Shaping a minibinder against a Triticinae kinase

A phenylalanine, the only aromatic residue at this site, sits in a short helix near the start of the target, with loops and a strand close by. The target is a non-specific serine/threonine protein kinase from Triticinae, possibly just one domain of it, and the binder is a 63-residue minibinder.

Target sequence: MEVLALNGNNITAAFNNLRNLRQLNMSMNRLNGNLPASLFALPHLKILDLSNNIFDGYIPISSSSRPISLEVLDLSYNHLTGILPIKAFKNIRSLNLASNLFSGSLLVSTLALPHLKFLDLSDNHFEGDFPINFSSQQVPLEVLHLNGNNMSGALPTERGK

Starting binder: MLVKRLRVTFKASKEEGGSRPPASITLELIVPTPKDAEKAVELQKKFLPPEVDVEIEEFEEEE

The predicted pose of the binder on its target:
């Protein structure tokens, strides 16, 4: 079996006993299908990079789920869709979702995630107004990329308004 | 209290097939004993290419 020809189902079969897994990078591997929900349920996984593949569907996390263990998540350059499961991301420090098909509105709760320092949502289908109250929040966010979406209203700057 | 752990790192790549960058995979497991590291190597090699590089590094961490 060639590992480099994996898809969502093959990842589950190949790695379903990896409860000790701390980091996984499988970027640029032509992986297709849906993201495997079992990877997002691993109790110790901190860093996951599945960028530059051909995954589709949604991020397989229920909105009622406990927060996932991930601190660094890169799903950029795929064909992912849907809305973000914000409640699950309480432990995330770095979230790169650039160049996908994600949609919906950008909520203050997303930008105010308690550990989030880096957020790249560029080149998606996010829409609506930028949250009015963001500039008054004290948040750890240091880098925000929102270009290439359908956002309206005043965008935040490093300078206050 | 510091305890000894083992980091088992698997790296595989495939350079065959043209002009794109080589596809690669990296896994890192943290296990408590050398026997657990041996089990991890045996188990994961069933799913990885036979030319996979395996590194095992001992380190200490807070329990």
């Amino acid at each position: 079996m060639e590992v480099l020809a994996l898809n969502g189902n093959n990842i589950t079969a190949a790695f379903n006993n990896l409860r000790n897994l701390r980091q996984l990078n499988m970027s640029m591997n032509r992986l297709n299908g849906n993201l495997p929900a079992s990877l997002f349920a691993l109790p110790h996984l901190k860093i996951l990079d599945l960028s530059n593949n051909i995954f589709d569907g949604y991020i397989p996390i229920s909105s009622s789920s406990r927060p996932i263990s991930l601190e660094v998540l890169d799903l950029s350059y795929n064909h992912l869709t849907g809305i973000l499961p914000i409640k699950a991301f309480k432990n995330i420090r770095s979230l790169n979702l650039a160049s996908n098909l994600f949609s919906g509105s950008l909520l203050v709760s997303t930008l105010a995630l308690p550990h989030l320092k880096f957020l790249d949502l560029s080149d998606n289908h996010f829409e609506g107004d930028f949250p009015i109250n963001f500039s008054s929040q004290q948040v750890p966010l240091e880098v925000l990329h929102l270009n290439g979406n359908n956002m309206s209203g005043a965008l935040p700057t490093e300078r206050g308004k | 209290m510091l305890v000894k752990r083992l980091r088992v790192t698997f790296k595989a790549s495939k350079e065959e097939g043209g002009s794109r960058p080589p596809a690669s995979i990296t896994l890192e497991l943290i296990v408590p004993t050398p026997k657990d590291a041996e089990k991890a190597v045996e188990l994961q090699k069933k799913f990885l290419p036979p030319e996979v590089d395996v590194e095992i590094e001992e380190f200490e961490e807070e329990e």

All structures and outcomes here come from computation, and none from a binding experiment. Each mutant is built from and compared with the reference, the best design so far. Swapped residues always belong to the binder. The first reference is the starting design, which the prediction cannot place reliably on the target, so its residues have no dependable contacts.

Q: Are I25V, in the binder's second strand, and F47R, in its helix, predicted to be good or bad for binding?

A: Bad. The mutant has no reliable placement either, so contacts offer no explanation. The reference stays.

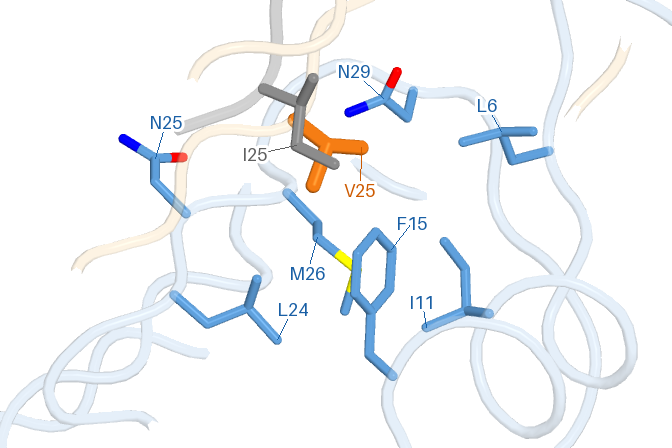
I25V near target F15, L24 and M26, with the old side chain gray, the new one orange and target residues blue. The close-ups each come from a single predicted structure, whose polar contacts are dashed; some don't hold up in repeat predictions, and the text doesn't count them.

Q: Would R20Y in a loop, I25E and L29K in the second strand, and F47I in the helix change predicted binding?

A: Yes, it weakens. The position stays uncertain. Two hydrophobic strand residues become charged, a possible but unproven cost.

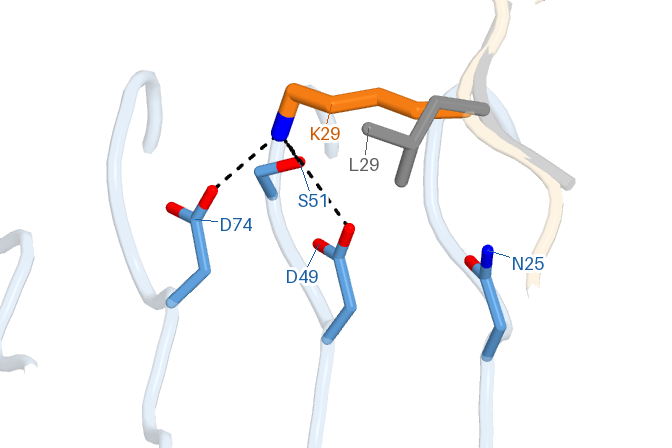
L29K near target N25, D49, S51 and D74, with the old binder laid onto the new pose.

Q: What do the strand swaps S24V, T26Q and L27Y, with I30H in the following loop, do to modelled binding?

A: They impair it. No dependable interface forms, and the four swaps cannot be judged separately.

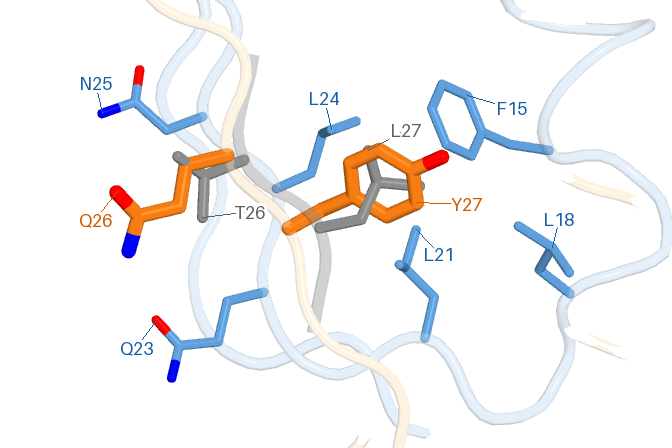
L27Y and T26Q near target F15, L21, Q23 and N25.

Q: With R20I in the loop and L29D in the strand, is the mutant a stronger or weaker predicted binder?

A: Weaker, and still unsettled. Aspartate is generally a poor strand former, which may contribute.

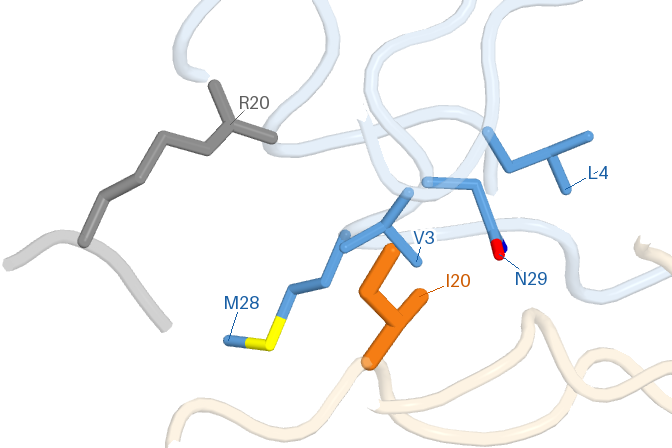
R20I near target V3, L4, M28 and N29, with the old binder laid onto the new pose.

Q: How do S24E and L29K, both in the strand, alter the computed interaction?

A: It is diminished, again without a trustworthy position. Every mutant so far with a charge at 29 has lost ground, though always alongside other swaps.

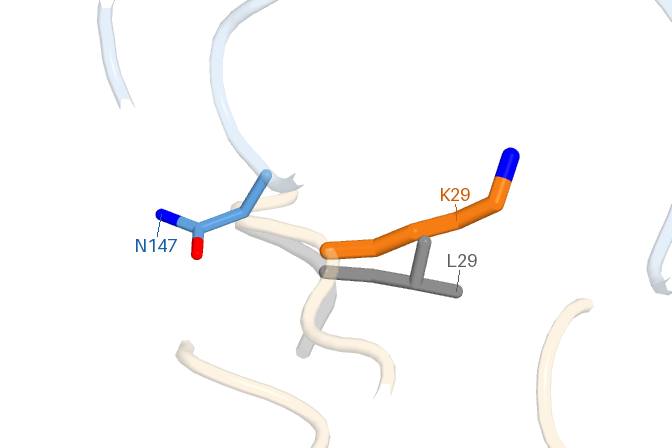
L29K near target N147, with the old binder laid onto the new pose.

Q: Good or bad for predicted binding: A23K and S24I in the strand, L43F in the helix and L48R just beyond it?

A: Neither, so the reference stays. Contacts do emerge: F43 rests against target A14 and F15, I24 grazes target N29, and R48 brushes target E2, while K23 finds no lasting partner. The aromatic ring suits that hydrophobic patch, but the set brings no clear gain.

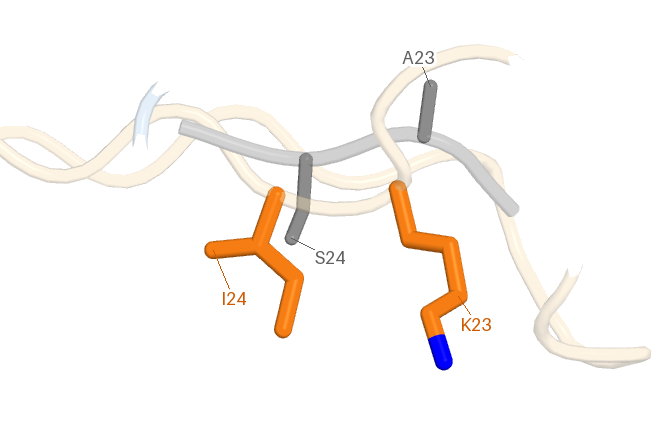
S24I and A23K, with the old binder laid onto the new pose and no target residue close enough to draw.

Q: Would E28D in the strand and I30F in the next loop make the binder bind any differently in the model?

A: Yes, more weakly. One side chain shortens and the other grows, but without a credible placement the cause is unclear.

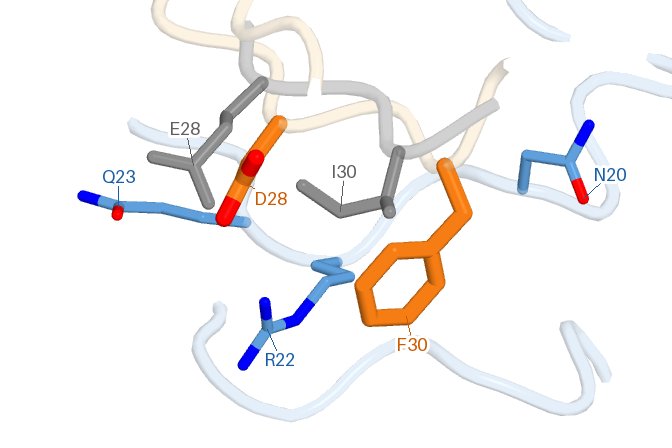
E28D and I30F near target N20, R22 and Q23.

Q: What do the loop swaps I30P and P49R, with L43Q and F47L in the helix, do to predicted binding?

A: They impair it, and the binder remains unplaced. Proline at 30 removes a backbone hydrogen-bond donor, one of several possible causes.

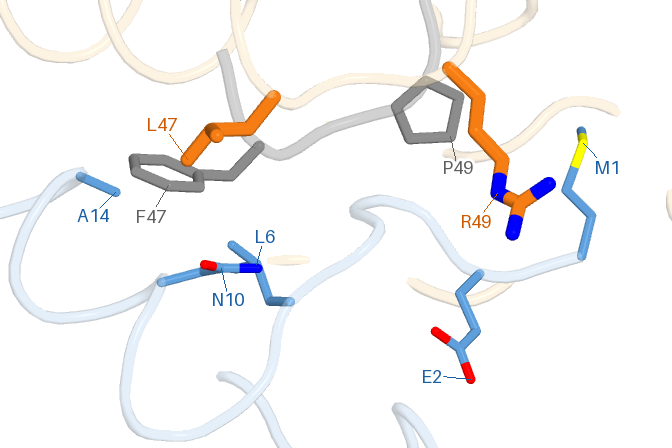
F47L and P49R near target M1, E2, L6, N10 and A14, with the old binder laid onto the new pose.

Q: Do I25L and L29R in the strand, with L43I and F47A in the helix, give a stronger or weaker predicted binder?

A: Weaker. There is no dependable interface to inspect, although a charge at 29 again accompanies a loss.

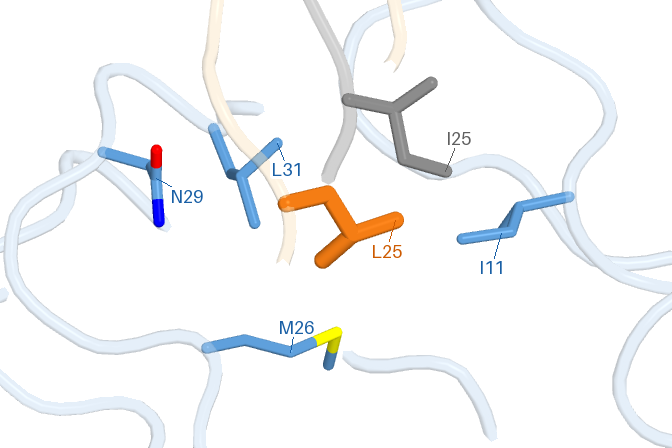
I25L near target I11, M26, N29 and L31, with the old binder laid onto the new pose.

Q: How is the modelled interaction altered by A23N and E28R in the strand, V31H in the loop and Q44H in the helix?

A: It is diminished. The mutant finds no definite position, so the reason is unknown.

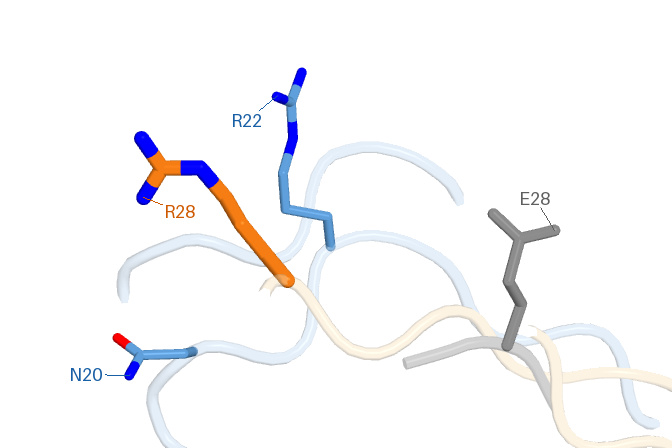
E28R near target N20 and R22.

Q: Are I30V and V31P, in the loop after the strand, good or bad for predicted binding?

A: Good, by a large margin, and this mutant becomes the reference. V30 forms a backbone-to-backbone hydrogen bond with target N20 and leans on target R22, while the backbone of P31 also bonds to N20. The binder's second strand now pairs with the target's strand. Proline may stiffen the loop in a suitable shape, and the smaller valine may fit more easily, but neither is tested alone.

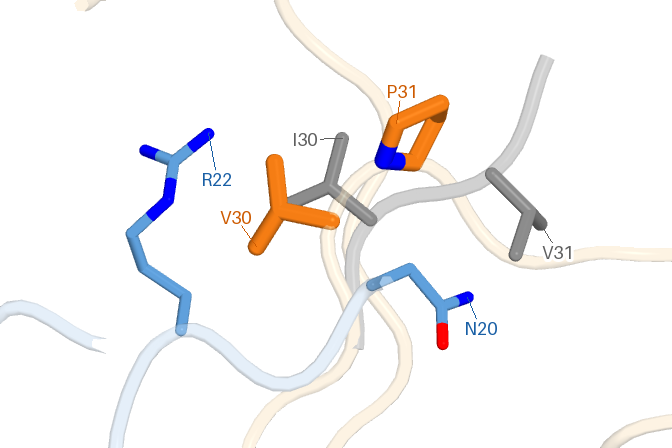
I30V and V31P near target N20 and R22.

Q: Binder E28 lies against target Q23 and pairs with the backbone of R22 and Q23, while L48 touches target L6. Would E28D and L48R change predicted binding?

A: Yes, it weakens, and the reference stays. D28 keeps the same contacts, whereas R48 trades the L6 contact for a backbone bond with target A5. Binder F47 moves from target A13 and A14 to L6, and L43 and K46 reach target F15 and A14, respectively. Losing the leucine may unsettle the helix's seating.

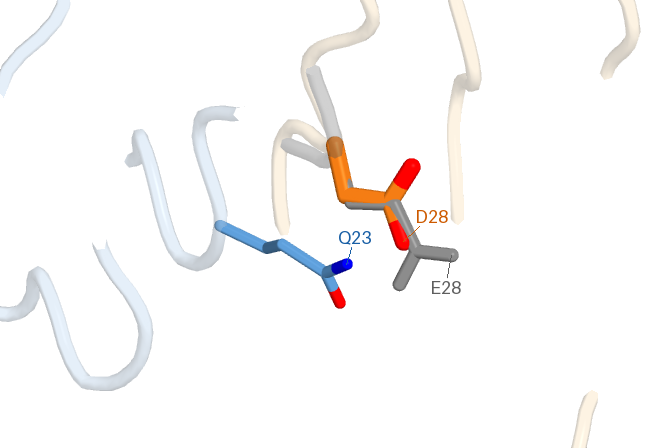
E28D beside target Q23.

Q: Binder L27 nestles against target F15 and L21, and D36, in the helix, hydrogen-bonds to target N20. What do L27Q and D36Q do to computed binding?

A: They impair it severely, and the binder loses its reliable placement. A polar amide probably suits that hydrophobic patch poorly, though the change at 36 may contribute.

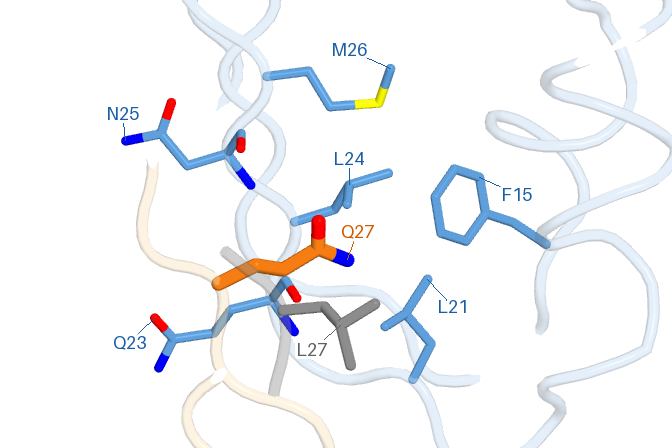
L27Q near target F15, L21 and M26, with the mutant laid onto the reference's pose.

Q: Binder I25 touches target L4 and M26, and L29 touches target L18, N20 and L21. Is the I25V, L29F mutant a stronger or weaker predicted binder?

A: Much weaker. V25 keeps only M26, while F29 retains the leucine's partners. Binder D36 loses its bond to target N20 and V52 leaves target L4, although K39 gains target N17 and L18, and L43 gains F15. Valine may be too short or phenylalanine too bulky, and the two effects cannot be separated.

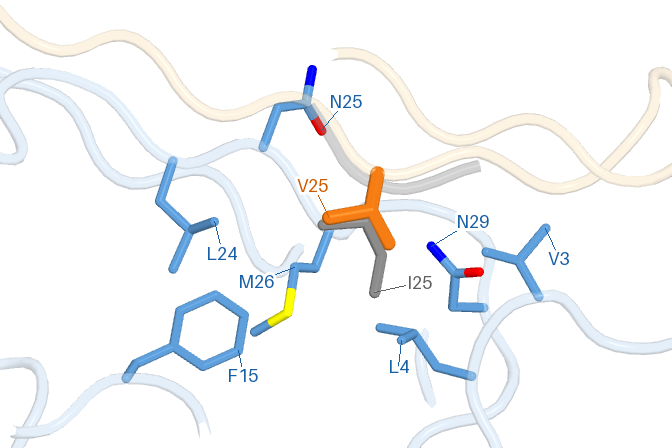
I25V near target L4, F15 and M26.

Q: The backbone of binder P31 bonds to target N20, and L48 rests on target L6. How do P31D and L48G alter the predicted interaction?

A: It is greatly diminished. D31 keeps the bond, but G48 has no lasting contact and binder F47 leaves target A13 and A14. New contacts from V30, K39 and L43 do not compensate. Lost hydrophobic bulk at 48 and a looser loop at 31 are both plausible causes.

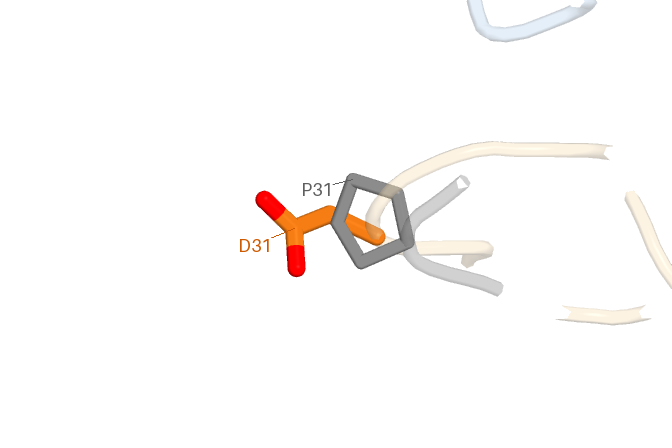
P31D, with no target residue close enough to draw.

Q: Binder L27 contacts target F15 and L21, and L48 contacts target L6. Are L27M and L48G good or bad for modelled binding?

A: Very bad, and the placement becomes unreliable. Methionine is hydrophobic, so leucine's branched shape may matter at 27, but L48G, shared with the previous mutant, could account for much of the loss.

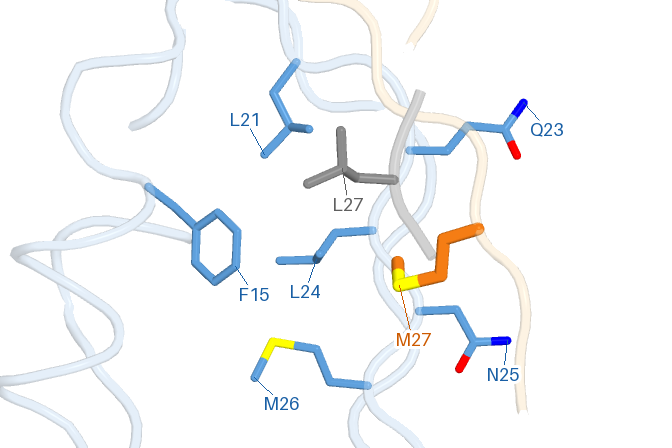
L27M near target F15, L21 and M26, with the mutant laid onto the reference's pose.

Q: Binder A23 touches target L4, F47 touches target A13 and A14, and Q44 and the loop residue P50 have no lasting partners. Would A23I, Q44L, F47I and P50G change predicted binding?

A: Yes, it strengthens, and this mutant becomes the reference. The binder shifts: L44 covers target I11, A14 and F15, I47 meets target N10 and I11, and I23 meets target L6 and N29. G50 stays out of contact. Binder R20 gains target L6, P21 gains target R30, and R20 no longer crowds the like charge of R30. T33 replaces D36 in bonding to target N20, and I25 leaves target L4. Better hydrophobic coverage is a likely reason, though credit belongs to the whole set.

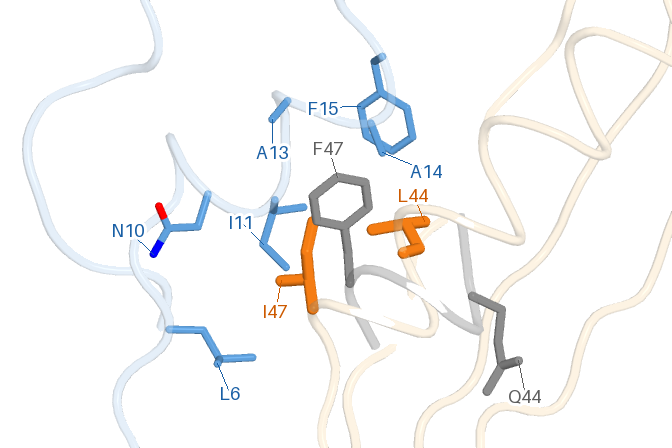
F47I and Q44L near target N10, I11, A14 and F15.

Q: Binder T26 pairs with the backbone of target N25, P31 bonds to target N20, and L43 and L48 touch target A14 and I11, respectively. What do T26E, P31E, L43A and L48I do to predicted binding?

A: They impair it sharply, so the reference stays. E26 and A43 keep their partners, but E31 only grazes N20 and I48 moves to target L6. Binder V30 and D36 gain bonds to N20 as T33 loses its own, while R20 leaves target L6 and L29 leaves target L18. The changes at 31 and 48 may loosen both ends of the helix.

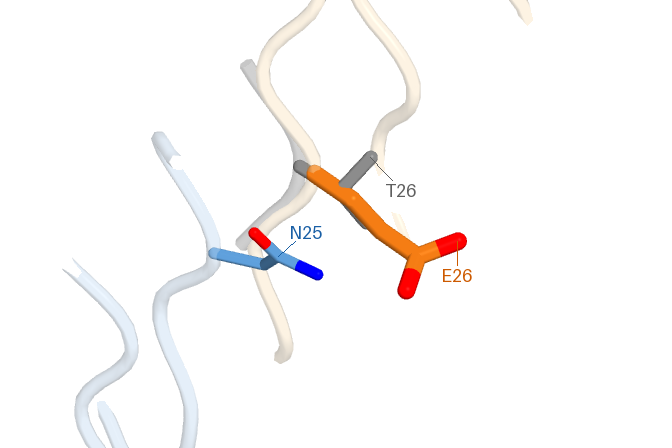
T26E beside target N25.

Q: Binder S24 has a backbone bond to target N29, E28 pairs with target R22 and Q23 and also hydrogen-bonds to Q23, P31 bonds to target N20, and L48 touches target I11. Do S24P, E28A, P31K and L48I give a stronger or weaker predicted binder?

A: Much weaker. The binder shifts, and P24, K31 and I48 merely skim target N25, N20 and L4, respectively. A28 keeps the backbone pairing but loses the additional Q23 bond. Binder R20 and I23 leave target L6, and P21 leaves target R30, despite gains by V30, D36 and L43. Proline may disrupt the strand, although the other swaps could share the blame.

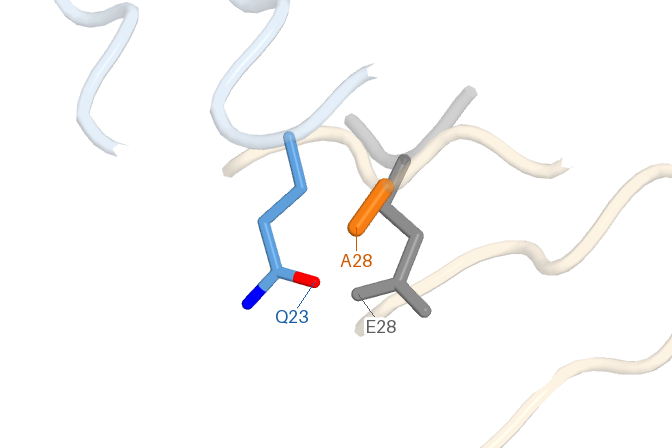
E28A beside target Q23.

The best design overall carries I30V and V31P together with A23I, Q44L, F47I and P50G. It is predicted to bind far better than the start, with a confidently modelled interface.

Final binder: MLVKRLRVTFKASKEEGGSRPPISITLELVPPTPKDAEKAVELLKKILPGEVDVEIEEFEEEE

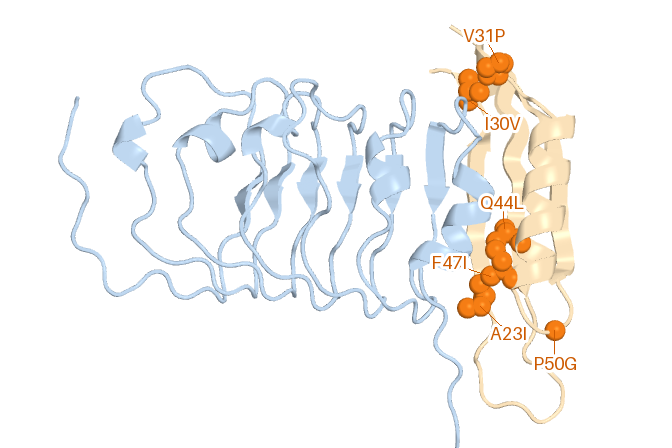
The whole final complex, with the target pale blue, the binder pale orange and side chains that differ from the start as orange spheres.

The predictions favor a binder strand that pairs with target R22, Q23 and N25 through the backbone of positions 26 and 28, with glutamate at 28 also bonding to Q23. Next to it, they favor valine and proline at 30 and 31, whose backbones engage target N20. These preferences come from grouped swaps, so each individual assignment is tentative.

The remaining key positions favor branched, aliphatic side chains. Binder I25, L27 and L29 cover target M26, F15, L21 and L18, while I23 reaches target L6. Binder L43, L44, I47 and L48 cover the target helix around I11, A14 and F15. The predictions argue against charge or extra bulk at 29, proline within the strand, and replacing L27, P31 or L48.